The target is a PPC domain-containing protein from Thermotogae, possibly a single domain of it: MIYREDERILFIRMDDGENFVENLEKVLREAGVTSGVIISGVGMLRDLEIGWFNVEKMVYEKEQISVPHELVSISGNISLLEGNPFPHMHVSHAGPSRALSGGHLFSGIVCNTVELFILKAPLLELKRVASKGFKALE

The starting binder is a nanobody: QVQLVESGGALVQPGGSLRLSCAASGFTVSNRAVRWYRQAPGKEREWVAGMPGIGGITSYEDSVKGRFTISRDDARNTVYLQMNSLKPEDTAVYYCNVLLRGHYWGQGTQVTVSS

The predicted pose of the binder on its target:
């Protein structure tokens, strides 16, 4: 894994076999990112854990996808949860059939590579608070 | 003009303690991440600890967790690195860093841990 940054942008390239969410959190801590926006991410992920929030039960319903999928898009934001940088991410992804699926990203392993760009926005002072089975942004 | 000035480096015995200071001018230390790095002879510069802006929790490289503490004095515009239970492998030049329009580094302060 490598990362580079200027005043506004954080770039991260992750390598095959790396844990996507753990490595993202590590870089966010080292770079001191407190608030931000995920601009883009492309690459491949395997061993995906994707969620859908069931509003009747107020819980996430999770799915495991072991085969590699193209990471077609990622949207998300960075905020503080109890002072730690917390990435909230939704992805779209496609497997061998090219069928598009997606949801809330809980975990994944980098397959081949992932290239991620983040806009840093420290003056927004975004933070997460508990709300009805999920963590709301303030 | 942005400046960072490190101080407090010394020769100490294993198990000893030191407090490093990073005095900043030209920006406010509470508004940006201020980081400590170190460089041992023949090695690449490595991140040691980070003091994020307001609301963020301090962070540490695994080998220094529980031994090193980063702190901030807003009135003096200064960031500190308290180093306890020092080991020979902590021997390095210690630098503080801020990223504004570019990376700004101090001159470094030498820490030597030797019996």
């Amino acid at each position: 894994m490598i990362y580079r940054e200027d005043e506004r942008i954080l770039f991260i390239r992750m390598d095959d076999g790396e844990n996507f969410v753990e490595n993202l959190e590590k870089v966010l801590r080292e770079a001191g990112v407190t608030s931000g926006v995920i601009i883009s991410g492309v690459g491949m992920l395997r061993d995906l854990e994707i969620g859908w929030f069931n509003v009747e039960k107020m819980v996430y319903e999770k799915e495991q996808i072991s085969v590699p999928h193209e990471l077609v898009s990622i949207s998300g934001n960075i905020s503080l949860l109890e002072g730690n940088p917390f990435p909230h991410m939704h992805v779209s992804h496609a497997g061998p059939s090219r069928a598009l699926s997606g949801g809330h990203l809980f975990s994944g392993i980098v397959c081949n590579t992932v290239e991620l760009f983040i806009l840093k926005a420290p003056l927004l002072e975004l933070k997460r608070v508990a709300s009805k089975g999920f963590k709301a942004l303030e | 003009q942005v400046q960072l000035v490190e101080s407090g480096g010394a020769l100490v015995q294993p198990g000893g303690s030191l407090r490093l200071s990073c005095a900043a001018s030209g920006f406010t230390v509470s508004n940006r991440a201020v980081r400590w790095y170190r460089q041992a002879p023949g090695k690449e510069r490595e991140w040691v600890a980070g003091m994020p802006g307001i609301g963020g929790i301090t962070s540490y490289e695994d080998s220094v967790k529980g031994r090193f503490t980063i702190s901030r004095d807003d009135a003096r515009n200064t960031v500190y690195l308290q180093m306890n239970s020092l080991k020979p492998e902590d021997t390095a030049v210690y630098y503080c860093n801020v990223l504004l329009r570019g990376h700004y580094w101090g001159q470094g302060t030498q820490v030597t841990v030797s019996s």

The site includes the target's acidic E5, D6 and E7, a helix ending in R29, E30 and A31, and the loop that follows through G32 and T34. Nearby, target L80, G83, P85, P122 and L123 offer largely nonpolar surface. Numbering is sequential along each chain, with no antibody scheme. All structures and outcomes are computed rather than measured, so every effect on binding is a prediction.

At the start, binder R35 forms a salt bridge with target E5 and a hydrogen bond to the A31 backbone. Binder I57 and S59 hydrogen-bond to the target backbone at G83 and R29, respectively. Binder A33 rests against target G32, framework W47 against E30, and CDR3's L99 against E5 and D6. Each variant is made from, and compared with, the incumbent, the best design so far.

## Variant 1: G53L+L99Y

G53L+L99Y is predicted to bind far more weakly than the starting design. In CDR2, G53 only grazes target T34, while L99 lies against target E5 and D6. Both replacements add bulk, and the variant cannot be placed reliably on the target. Crowding is a plausible cause, but neither replacement can be singled out.

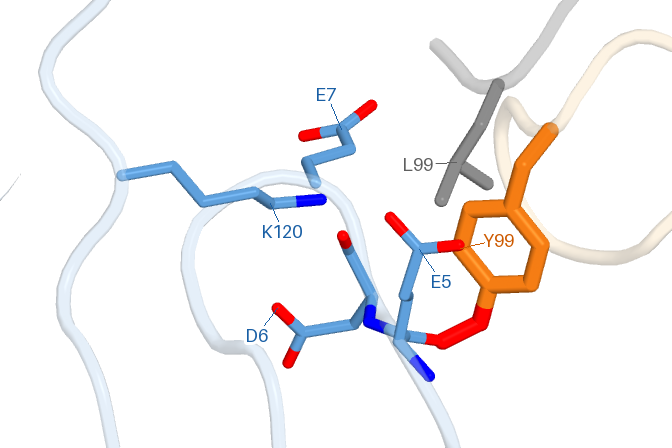
Binder L99Y beside target E5, D6, E7 and K120, with the old side chain gray, the new one orange and target residues blue. Throughout, dashed lines are the polar contacts of just the one model drawn; some don't hold up in repeat predictions, and the text doesn't count them.

## Variant 2: G56Y+R101A

G56Y+R101A is inferior by the score. G56 in CDR2 sits lightly against target T34, L80 and G83, and R101 in CDR3 just reaches target E7. The variant has no dependable bound structure. Tyrosine may lack room, or alanine may forfeit a long-range attraction to the acidic patch.

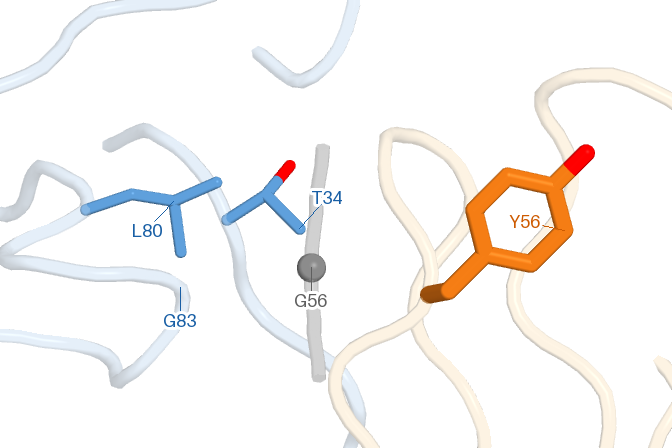
Binder G56Y, overlaid on the earlier pose, with target T34, L80 and G83.

## Variant 3: A33D

A33D is predicted to bind more tightly and becomes the incumbent. The CDR1 alanine rests against target G32, whereas the aspartate only brushes A31 and G32. Around it, binder R35 gains a hydrogen bond to the target E30 backbone, binder P52 meets target G32, and binder I57 meets target N84. Binder S59 loses its hydrogen bond to target R29. The benefit therefore seems indirect, perhaps a small shift in how the nanobody sits.

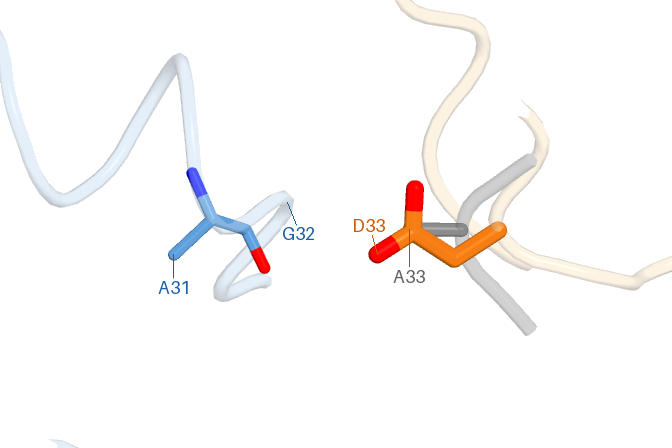
Binder A33D next to target A31 and G32.

## Variant 4: R35G

With R35G, the design is far inferior by the score. This CDR1 arginine pairs its positive charge with target E5, hydrogen-bonds to the backbone of E30 and A31, and lies against A31. Arginine suits such a place because a helix's C-terminal end exposes carbonyl oxygens. Glycine has no side chain to offer them, and no convincing complex emerges, which suggests that R35 is an anchor.

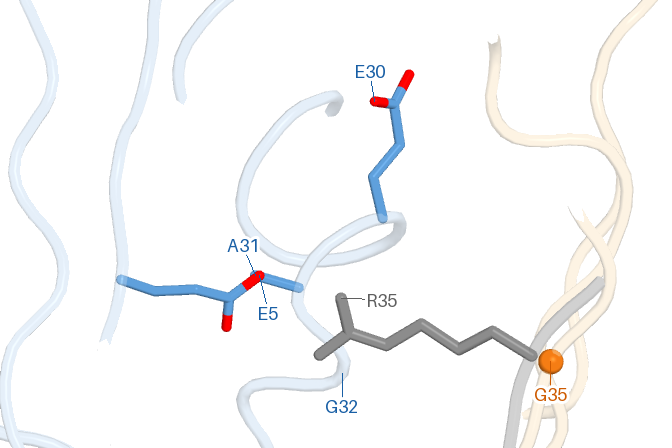
Binder R35G, superimposed on the earlier pose, with target E5, E30, A31 and G32.

## Variant 5: R35S+G55E

R35S+G55E is predicted to bind much more weakly, and its placement is uncertain. Serine can donate a hydrogen bond but is probably too short to link target E5 to the helix end. In CDR2, glutamate brings charge and bulk where G55 skims target L80 and G83. Losing arginine could suffice to explain the result, so the cost of G55E is unknown.

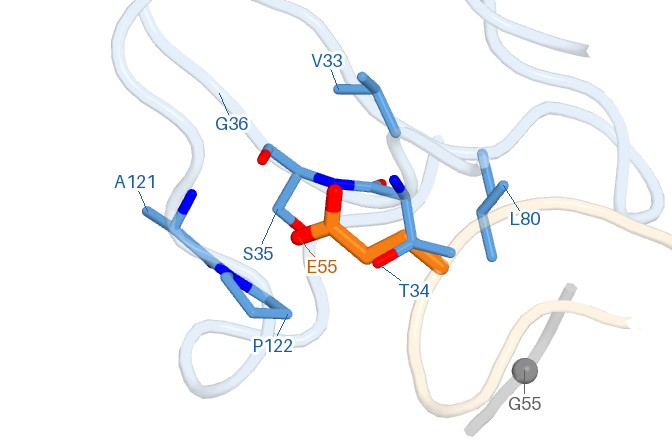
Binder G55E, laid over the earlier pose, among target residues including T34, L80 and P122.

## Variant 6: G56L+R101I

By the score, G56L+R101I is far inferior. The old residues make only marginal contact, G56 with target T34, L80 and G83, and R101 with target E7, and the new ones cannot be located with confidence. As in variant 2, losing a compact glycine is confounded with losing a positive charge.

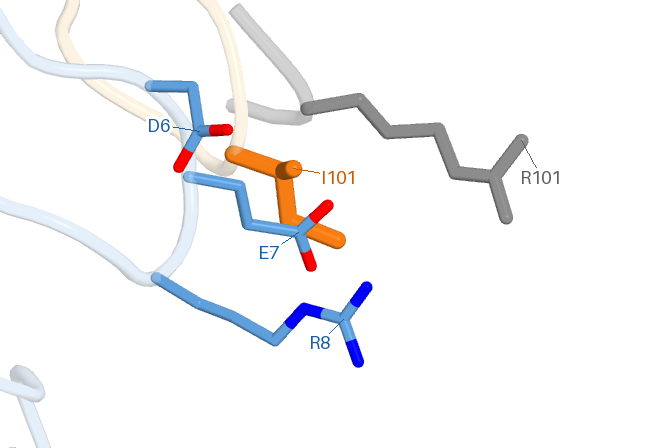
Binder R101I, overlaid on the earlier pose, near target D6, E7 and R8.

## Variant 7: D33A+V34I

The CDR1 pair D33A+V34I is predicted to bind more weakly. Position 33 grazes target A31 and G32 either way, and position 34 makes no lasting target contact. However, binder R35 loses its hydrogen bond to target E30, and binder S59 regains its bond to target R29. This reverses the exchange in variant 3 and supports an indirect role for D33, although V34I may contribute.

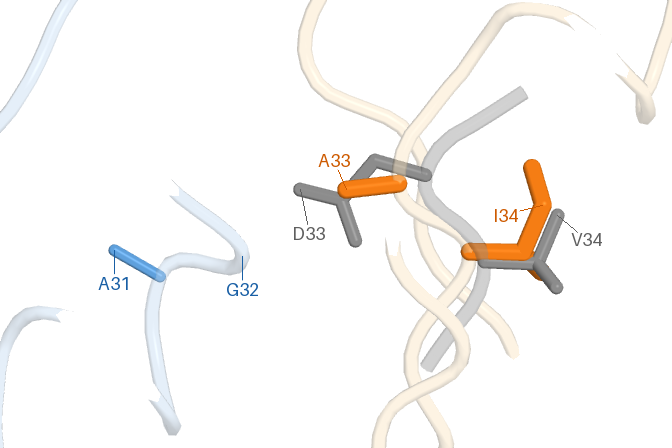
Binder D33A+V34I with target A31 and G32.

## Variant 8: S59V+L100Y

S59V+L100Y proves far inferior by the score. In the incumbent, S59 of CDR2 brushes target R29, and L100 of CDR3 brushes target E7. The variant yields no trustworthy arrangement, and such slight contacts do not explain so large a loss.

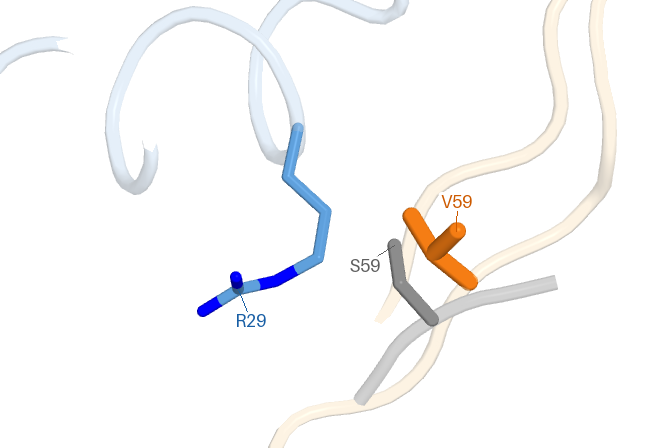
Binder S59V beside target R29.

## Variant 9: G55P+R101M

Carrying G55P+R101M, the nanobody is predicted to bind far more weakly. G55 lightly touches target L80 and G83, as R101 does target E7, but the variant's contacts are unresolved. Proline restricts the backbone and could distort CDR2, while methionine removes a positive charge near the acidic patch. Either might be responsible.

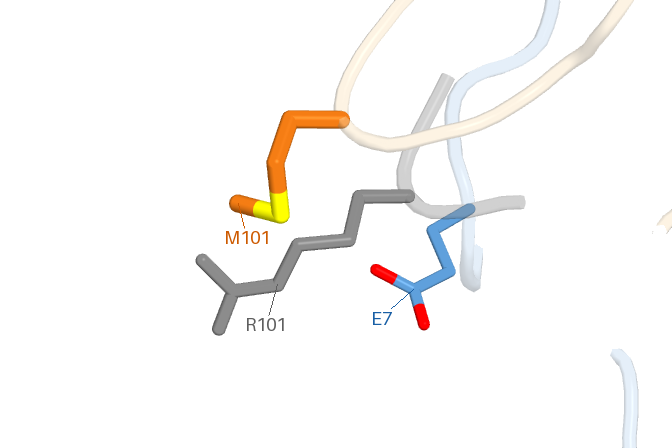
Binder R101M beside target E7.

## Variant 10: I57T+S59F

I57T+S59F is predicted to bind far more tightly, and both CDR2 replacements join A33D in the incumbent. Where serine scarcely reaches target R29, the phenylalanine lies against R29, G32, T34 and P85. A broad ring suits a surface built from proline, glycine and the aliphatic parts of polar side chains. T57 gives up isoleucine's backbone hydrogen bond to target G83 and its close fit against G83 and N84, merely skimming L80 and G83.

Elsewhere, binder I54 gains contact with target P122 and L123, and binder R35 comes near the like-charged target K120. The contacts suggest that F59 drives the gain, but the two replacements are not tested apart.

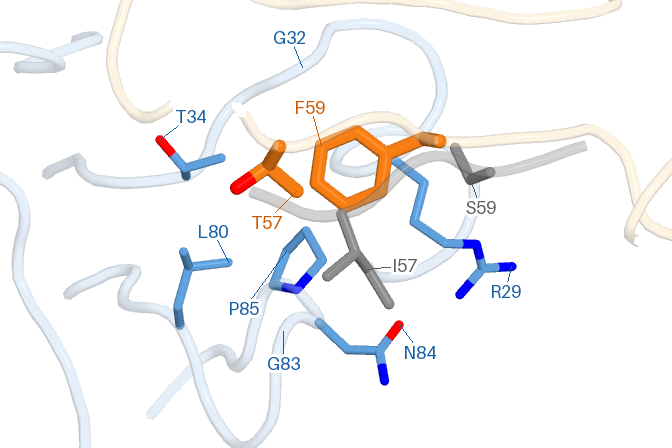
Binder I57T+S59F with target R29, G32, T34, L80, G83, N84 and P85.

## Variant 11: R35Q

R35Q leaves the design far inferior by the score, with no reliable docking. Glutamine is polar and fairly long, but it cannot reproduce arginine's salt bridge to target E5 and may not reach the A31 backbone. Any relief of repulsion from target K120 is apparently outweighed.

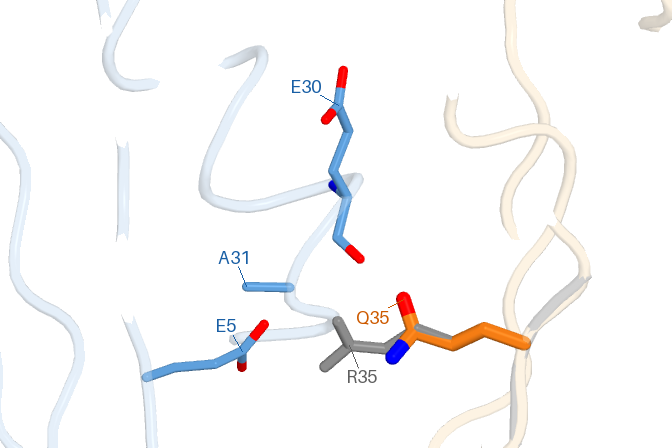
Binder R35Q, superimposed on the earlier pose, with target E5, E30 and A31.

## Variant 12: I54K+F59L

I54K+F59L is predicted to bind more weakly. In CDR2, I54 contacts target P122, L123 and E125, whereas lysine keeps only L123 and forms no salt bridge with E125. L59 retains target R29 and P85 but loses G32 and T34. Both positions cover less of the target, and either loss could matter.

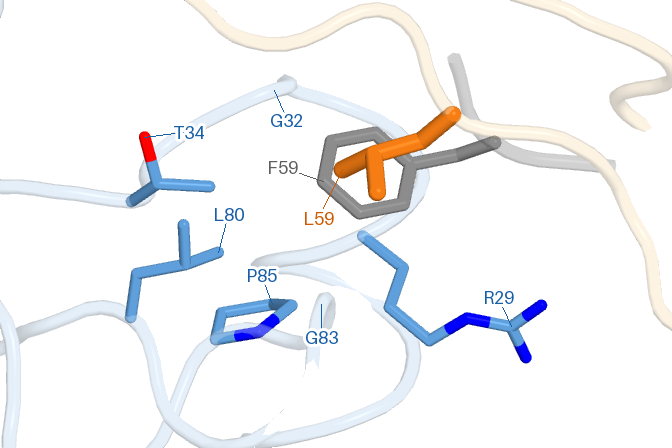
Binder F59L with target R29, G32, T34, L80, G83 and P85.

## Variant 13: G55T+L100R

The pair G55T+L100R is inferior by the score. Binder G55, now just brushing target E125, gives way to a threonine that rests on target T34. Binder R100, like the leucine before it, only grazes target E7 despite its complementary charge. These contacts do not explain the decline, though the loop may need glycine's backbone freedom.

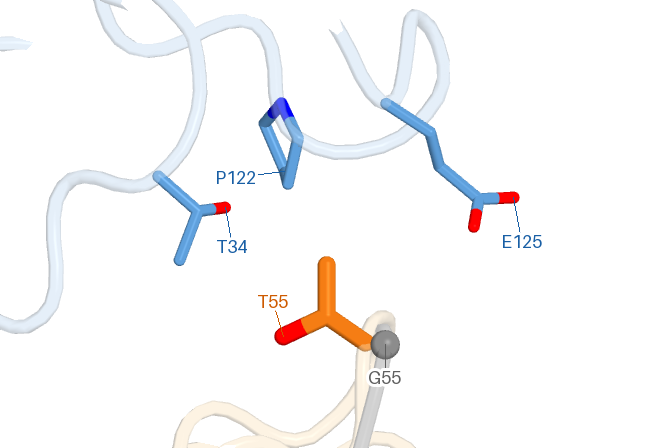
Binder G55T near target T34, P122 and E125.

## Variant 14: I54V+T57V

I54V+T57V is superior by the score and becomes the incumbent. V54 keeps contact with target P122 but lets go of L123 and E125. V57 settles against target L80 and G83, which threonine only skims, while binder F59 loses contact with target T34. Valine resembles threonine with a methyl in place of the hydroxyl, a better match for a neighbouring leucine. That may explain the gain, although I54V cannot be excluded.

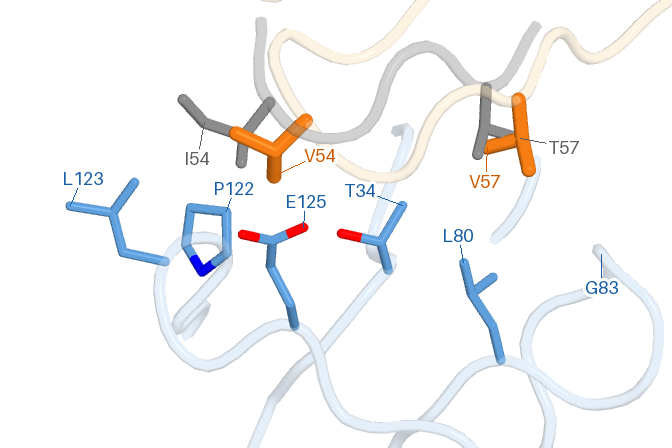
Binder I54V+T57V with target T34, L80, G83, P122, L123 and E125.

## Variant 15: P52S+H103L

With P52S+H103L, the binder is predicted to bind more weakly. P52 in CDR2 fits against target G32 and T34, which serine hardly reaches. H103 in CDR3 lies against target E5 and hydrogen-bonds to it, whereas leucine has no polar group and makes only faint contact. Binder V54 picks up target L123 and E125, and binder V57 trades target G83 for T34, but these shifts apparently do not compensate.

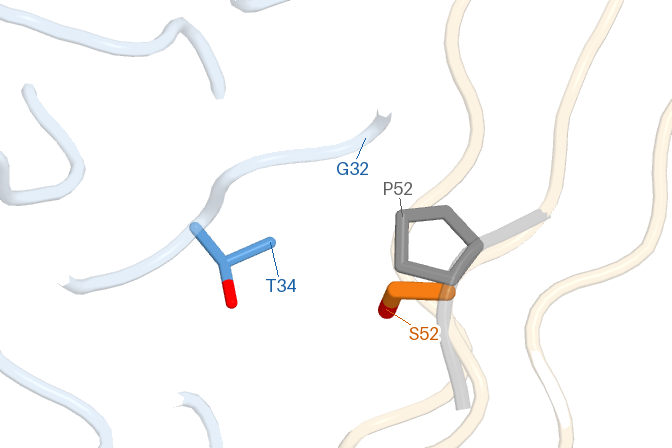
Binder P52S beside target G32 and T34.

## Variant 16: V54L

V54L is essentially level with the incumbent by the score and is not carried forward. Valine contacts target P122, and leucine contacts L123 instead. One nonpolar contact seems to substitute for the other.

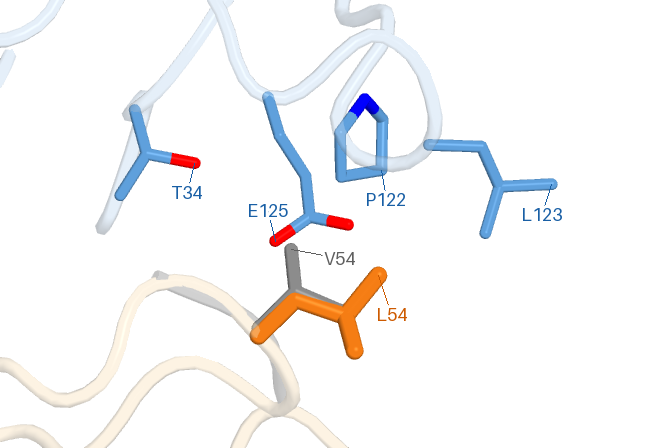
Binder V54L with target T34, P122, L123 and E125.

## The final design

The best design is variant 14, which carries A33D+I54V+I57V+S59F relative to the start: QVQLVESGGALVQPGGSLRLSCAASGFTVSNRDVRWYRQAPGKEREWVAGMPGVGGVTFYEDSVKGRFTISRDDARNTVYLQMNSLKPEDTAVYYCNVLLRGHYWGQGTQVTVSS

It is predicted to bind far more tightly than the starting nanobody, and its interface is modelled with confidence.

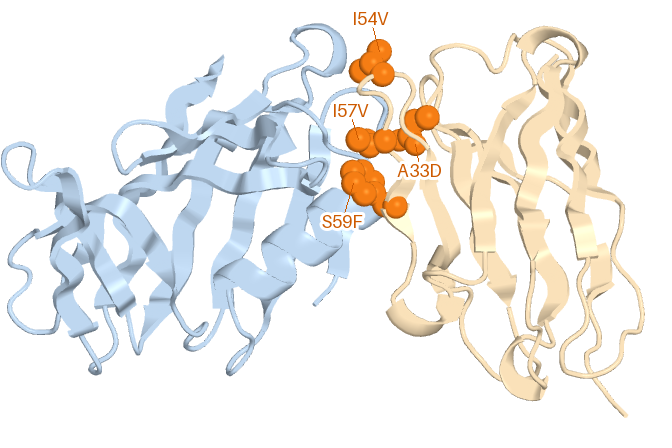
The final complex, with the target pale blue, the binder pale orange and side chains that differ from the start as orange spheres.

## What this target wants

The predictions most clearly favor arginine at binder position 35, linking target E5 to the backbone of E30 and A31. Every variant without it fares far worse. Aspartate is preferred to alanine at binder position 33, apparently through its effect on neighbouring contacts. Binder H103 and L99 supply a hydrogen bond and packing at the acidic patch, and binder W47 covers target E30.

In CDR2, the models favor nonpolar side chains: an aromatic ring at 59 against target R29, G32 and P85, valine at 57 against L80 and G83, and proline at 52 against G32 and T34. These preferences rest on paired replacements and are less certain. Binder position 54 accepts valine or leucine about equally.

The predictions argue against enlarging binder glycines 53, 55 and 56, and against replacing binder L99, L100, R101 or H103. Every variant that does so is inferior, though each carries a second replacement. Positive charges added at binder positions 54 and 100 form no salt bridges, so a nearby acidic residue is not in itself a reason to introduce one.